Substitutions in a minibinder against a Wuchereria bancrofti glutaredoxin domain-containing protein

The starting design is a helical minibinder of 71 residues: NSEEERFNRAFAARVLRERRRRVRRLRERGEGSRAGIKRETRELFREVAESNPGDEFARRFLRLLRREYLQ

Its target is a glutaredoxin domain-containing protein from Wuchereria bancrofti: MIQNHQVVLFSKTYCQYSIKLKHLIGKYNIRDKRVMELNLEPDMQLMQDYLKRRTGGIRTVPQLYVNGKFIGDYDTTERKERNGELARVFFRAGITPRRSQLVPHKRKC

Here is the predicted structure of the unmutated complex.
């Protein structure tokens, strides 16, 4: 389940927000990641019912979990990336940005 | 813009790939009648719409696909 992997992402292959979230977290070096494509899973309804109970009624994708804790959908996770909160969540989990990210240039006015 | 166009093209390809996957599975189960494929295609397009709320390209693309595959 979601506690068997450090990072778990629930997704559907034809959901653009799922694809955007995959891209967003691709900035990080995540060795223990499980992507669950719900539309490809034989037990899709059971999985969606589980997610609904875990998140207080939310059945939609994407849903990101880190160490079993719900982090957010795309909008929430993107906001956390922009404000530095996602980097801190991943850092507490031992996950750092990939070395191949753009060479930093100063973003100052 | 070209980045958005490329993203939208990839989305369209993913939807069509999923349809091909579902049709293939129906045929493997002996359920590949014209009516069965049409019913599954309609269900897929509904699921894609529900999975992409507020996405204007998805809405327009699905309108075209419904005309092509369901009429």
């Amino acid at each position: 389940m979601i506690q068997n992997h450090q990072v778990v992402l629930f997704s559907k292959t034809y959901c653009q927000y799922s694809i955007k979230l995959k891209h967003l977290i691709g900035k990080y070096n995540i060795r223990d990641k499980r992507v669950m494509e719900l539309n490809l899973e034989p037990d899709m309804q059971l999985m969606q019912d589980y997610l609904k109970r875990r998140t207080g009624g939310i059945r939609t994708v994407p849903q990101l979990y880190v160490n079993g804790k719900f982090i957010g959908d795309y909008d929430t996770t993107e906001r956390k990336e922009r404000n530095g909160e996602l980097a801190r969540v991943f850092f507490r989990a031992g996950i750092t940005p990939r070395r191949s990210q753009l060479v930093p240039h100063k973003r100052k006015c | 813009n070209s980045e958005e166009e490329r993203f939208n093209r990839a989305f369209a390809a993913r939807v069509l790939r999923e349809r091909r996957r579902r049709v293939r599975r129906l045929r493997e189960r002996g359920e590949g009648s014209r009516a069965g494929i049409k019913r599954e295609t309609r269900e897929l397009f509904r699921e894609v719409a529900e999975s992409n709320p507020g996405d204007e390209f998805a809405r327009r693309f699905l309108r075209l696909l419904r005309r092509e595959y369901l009429q």

The binder's first two helices meet around the target's loop residue Y14. The first also reaches target Q16, I19, K20, N39 and L40, while the loop after the second hydrogen-bonds to target Y14, Q16 and Y17. All structures and effects described here come from computation, with none measured experimentally. Each step alters the current lead, initially the starting design, and is compared with it.

1. Binder S51, in the second helix, rests against target Y14. What does S51G do? Result: The modelled interaction gets much weaker, and no reliable pose emerges. Glycine may both remove the contact and loosen the helix.

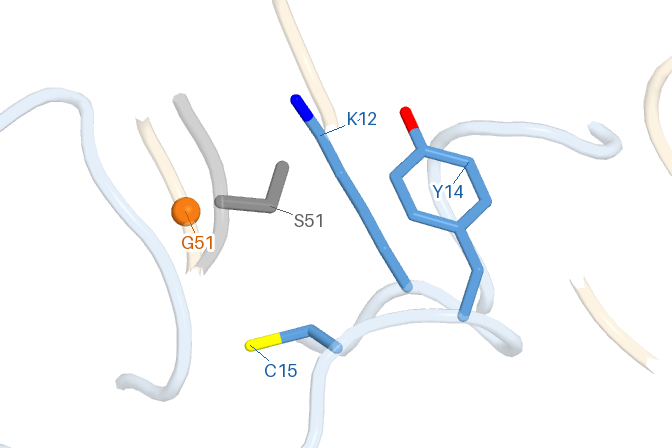
S51G near target K12, Y14 and C15, with the old side chain gray, the new one orange and target residues blue. In every panel, a dashed line is a polar contact in that particular model; a bond that most other predictions lack is treated as absent in the text.

2. In the first helix, F7 lies against target Q16, I19 and K20, E18 touches target Y14 and hydrogen-bonds to N39, and R21 meets the target's N39 backbone and L40. How does F7Q/E18Q/R21E fare? Result: The modelled interaction weakens sharply, leaving the placement uncertain. Lost aromatic packing and altered charges could each contribute.

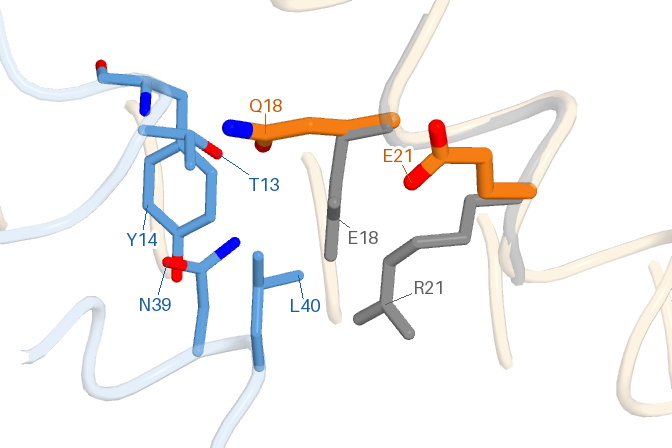
E18Q and R21E overlaid on the lead's pose, near target Y14, N39 and L40.

3. Binder N8 grazes target Q16, S51 touches target Y14, and loop residue D55 hydrogen-bonds to target Q16. What follows from N8M/S51D/D55S? Result: The modelled interaction is weaker, with no dependable pose. Polar contacts around target Q16 may suffer, but the substitutions cannot be separated.

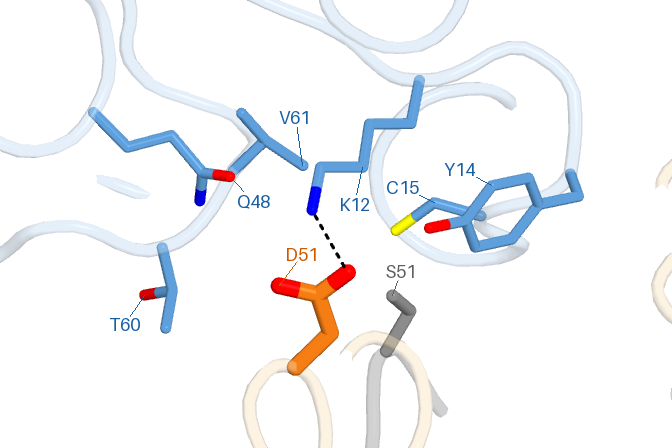
S51D near target K12, Y14 and C15.

4. Binder F11 packs against target Y14 and Q16, E18 bonds to target N39, and loop residue N52 hydrogen-bonds to the target backbone at Y14 and Q16. What about F11V/E18M/N52Q? Result: A much weaker modelled interaction follows, without a settled pose. Valine offers less surface and methionine cannot replace a carboxylate's hydrogen bonding, though the blame is unresolved.

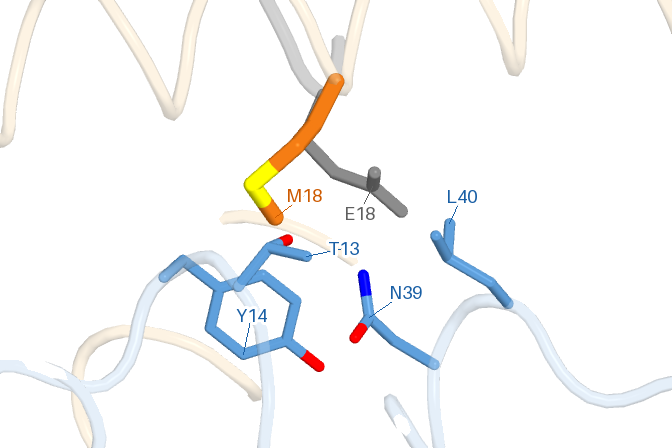
E18M overlaid on the lead's pose, near target Y14 and N39.

5. Binder F7 covers target I19 and K20, while E47 and S51 both touch target Y14, E47 also through a hydrogen bond. What does F7L/E47F/S51K bring? Result: The modelled interaction becomes far weaker, and the binder cannot be placed reliably. Losing that bond or crowding the tyrosine might be responsible.

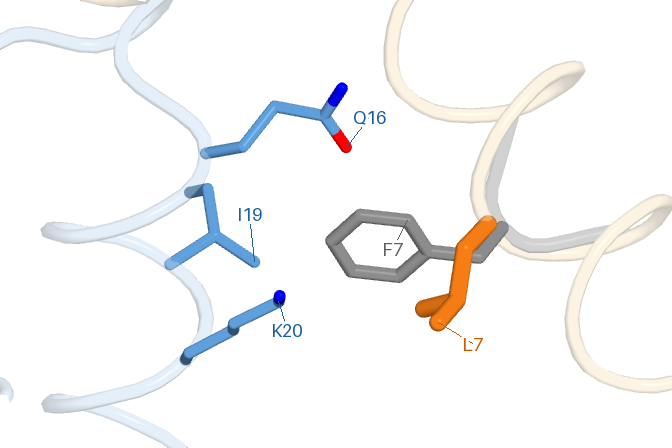
F7L overlaid on the lead's pose, near target Q16, I19 and K20.

6. Binder N52 bonds to the target backbone at Y14 and Q16. What happens with N52Q alone? Result: The modelled interaction weakens and the pose is uncertain. Glutamine keeps the amide, but its extra carbon probably puts that group out of register with the backbone.

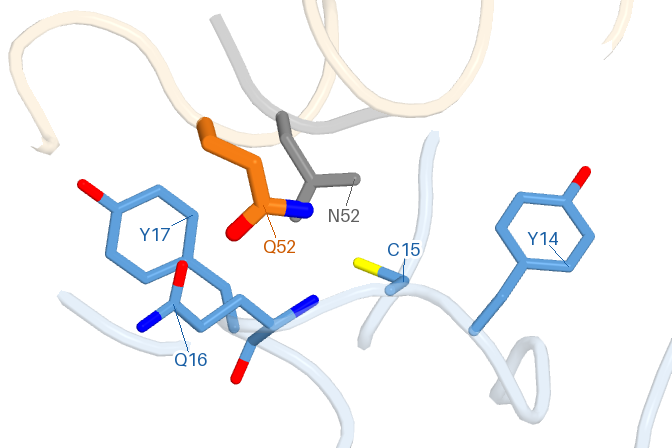
N52Q beside target Y14, C15 and Q16.

7. Binder R14, in the first helix, lies against target T13 and I19. How does R14W compare? Result: The modelled interaction is much weaker, with no trustworthy placement. A broad, rigid ring may be too bulky for this spot.

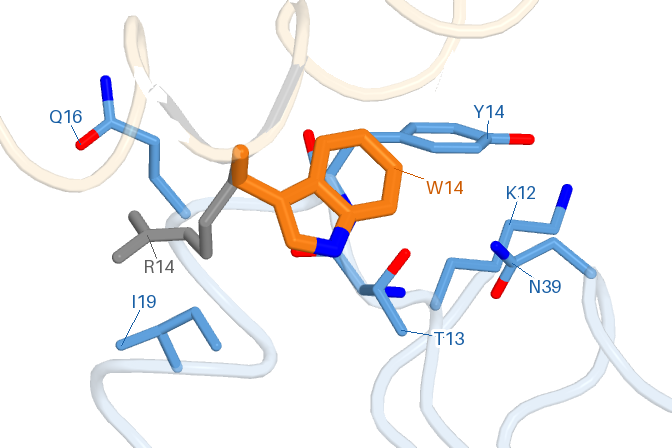
R14W overlaid on the lead's pose, near target T13 and I19.

8. Binder E18 touches target Y14 and hydrogen-bonds to target N39. What does the charge reversal E18K do? Result: The modelled interaction weakens greatly, and no clear pose remains. Lysine cannot accept a hydrogen bond, which may be what the target's asparagine needs here.

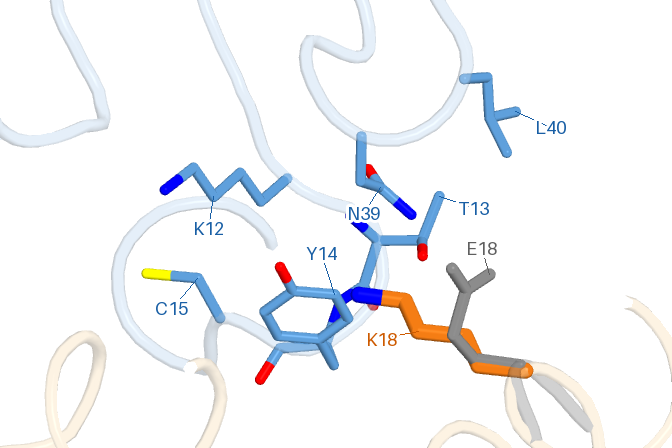
E18K overlaid on the lead's pose, near target Y14 and N39.

9. Binder F11 sits against target Y14 and Q16. What changes with F11L? Result: The modelled interaction stays about the same, and the lead keeps F11. Leucine touches target Y14 but not Q16, which binder N52 now packs against. A sizeable nonpolar side chain seems sufficient, aromatic or not.

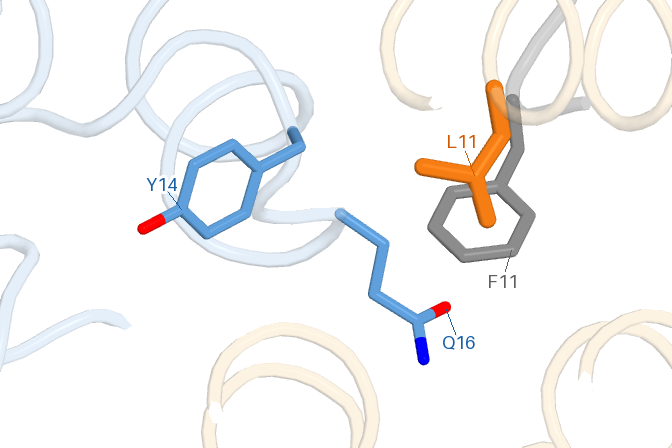
F11L beside target Y14 and Q16.

10. The amide of binder N52 meets the target backbone at Y14 and Q16. How does N52F fare? Result: The modelled interaction gets far weaker, with no convincing pose. Phenylalanine adds bulk and cannot make those hydrogen bonds, suggesting a need for a short polar group.

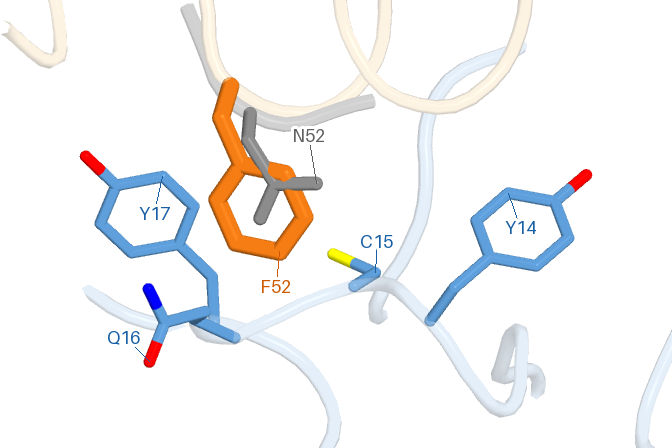
N52F overlaid on the lead's pose, near target Y14 and Q16.

11. Binder L44, in the second helix, touches target Y14, while S2 and L64, in the first and third, make no lasting target contact. What does S2D/L44F/L64E do? Result: The modelled interaction gets much stronger, and this becomes the current lead. F44 packs against target Y14, while D2 and E64 still lack steady contacts. Binder D55 gains packing with target Q16, and E47 keeps only its hydrogen bond to target Y14. Ring-to-ring packing may help, as may added negative charge facing a basic target, but neither is tested alone.

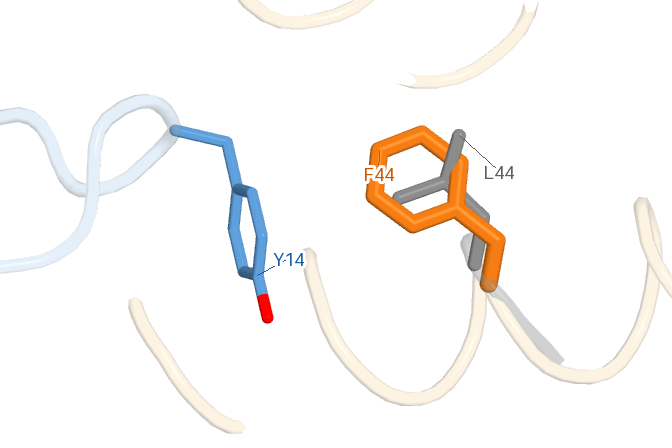
L44F beside target Y14.

12. Binder A10 brushes target I19, while E68 and Q71, near the binder's C-terminus, have no steady target contact. What comes of A10R/E68R/Q71S? Result: The modelled interaction is weaker. None of the new residues holds a contact. Binder F7 gains packing with target Q16 and P53 a backbone bond to target Y17, but the lead's salt bridge from E4 to target K20 disappears. The extra positive charge may be unfavorable.

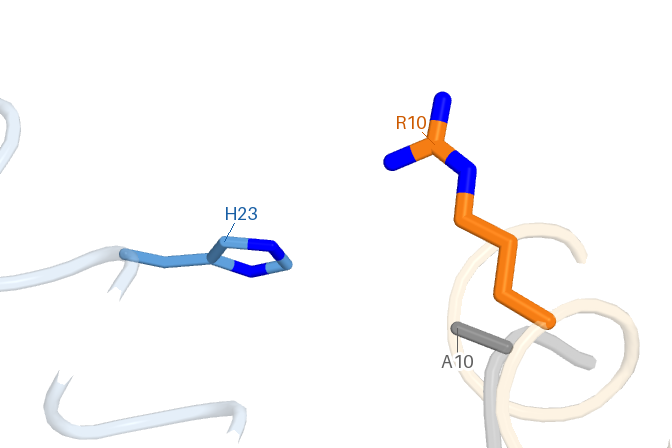
A10R near target H23.

13. Binder S51 still rests against target Y14. What does S51D do by itself? Result: The modelled interaction weakens markedly. Aspartate forms a salt bridge with target K12 and a hydrogen bond to target Y14, yet binder E47 and N52 lose their bonds to that tyrosine, and E4 loses target K20. The new contacts apparently come at the expense of the surrounding network.

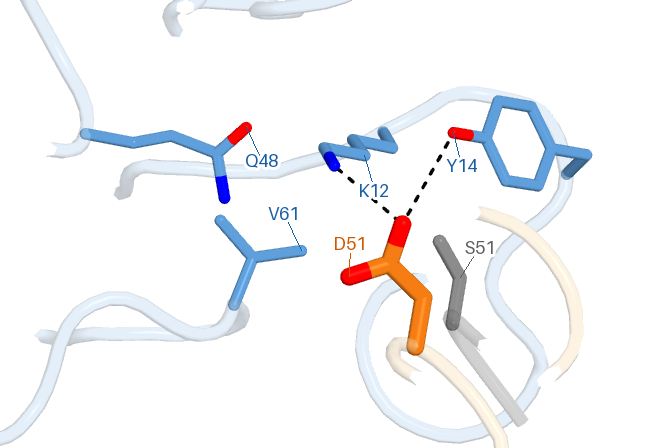
S51D beside target K12 and Y14.

14. Binder E4 forms a salt bridge with target K20, E18 bonds to target N39, and N52 bonds to the target backbone and touches C15. What about E4Q/E18D/N52Q? Result: The modelled interaction is far weaker, and the pose is unresolved. N52Q was unfavorable alone, and removing E4's charge or shortening E18 could add to the loss.

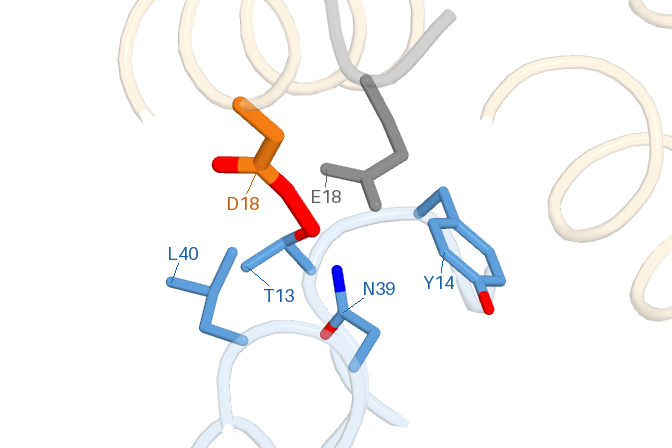
E18D near target Y14 and N39.

15. In the current lead, binder F7 packs against target I19, K20 and H23. How does F7N compare? Result: A much weaker modelled interaction follows. Asparagine hydrogen-bonds to target H23, but the ring's packing is gone, as is the salt bridge from binder E4 to target K20. This target helix seems to favor broad nonpolar cover.

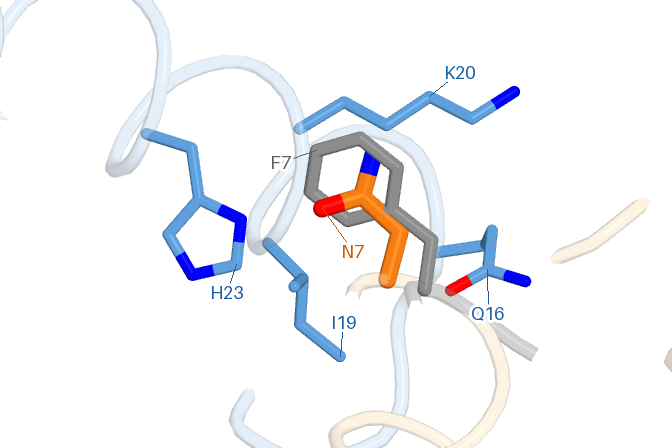
F7N near target I19, K20 and H23.

16. Binder N8, E18 and E47 hydrogen-bond to target Q16, N39 and Y14, respectively. What does N8G/E18Q/E47R do? Result: The modelled interaction gets much weaker, with no reliable placement. Any of these bonds may be disrupted, and the binder also becomes more positive.

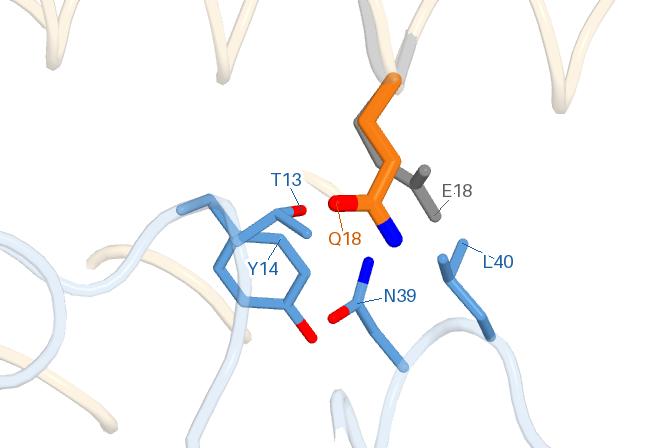
E18Q overlaid on the lead's pose, near target Y14 and N39.

17. Binder R14 touches target T13 and I19 and lies near target K22, which is also positive. What happens with R14G? Result: The modelled interaction grows much stronger, making this the current lead. Glycine only skims target T13 and Y14. Binder A10 takes over from F7 against target I19, E18 adds packing with target N39, and P53 gains a backbone bond to target Y17. Relief of repulsion may help, but tryptophan also removed the charge and fared poorly, so freeing space probably matters too.

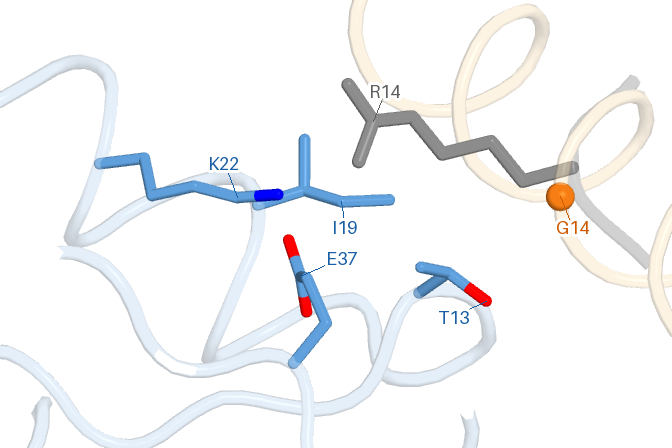
R14G near target T13, I19 and K22.

The best design overall carries S2D/R14G/L44F/L64E, and its modelled interaction is much stronger than the starting design's, with a confidently predicted interface: NDEEERFNRAFAAGVLRERRRRVRRLRERGEGSRAGIKRETREFFREVAESNPGDEFARRFLRELRREYLQ

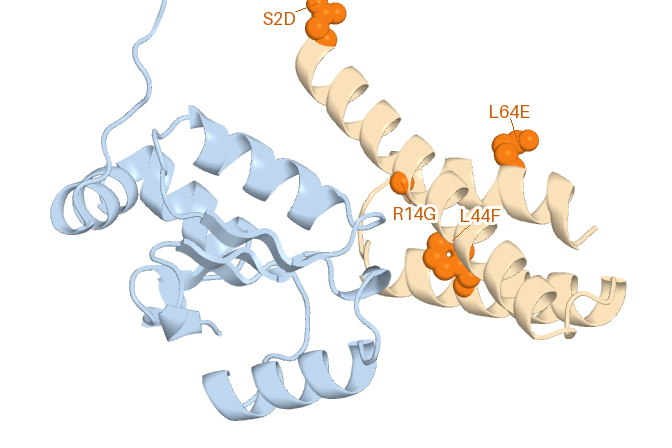
The final complex, with the target pale blue, the binder pale orange and side chains that differ from the start as orange spheres.

The predictions favor a binder that surrounds target Y14 with nonpolar side chains at F11, V15, F44 and V48, edged by a small S51 and the hydrogen-bonding E47. Leucine also serves at position 11, and F44 was tested only alongside other substitutions. Polar anchors complete the site: the short amide of N52 at the target backbone, E18 and R21 at target N39, N8 at target Q16, and E4 at target K20. Along the target's helix, the models favor a large nonpolar residue such as F7 against target K20 and H23, and minimal bulk at binder position 14.

They disfavor glycine or aspartate at binder position 51, longer side chains at 52, lysine at 18, a small polar residue at 7 and tryptophan at 14, and they hint against added positive charge. A new hydrogen bond or salt bridge brings no predicted benefit here when it displaces established contacts.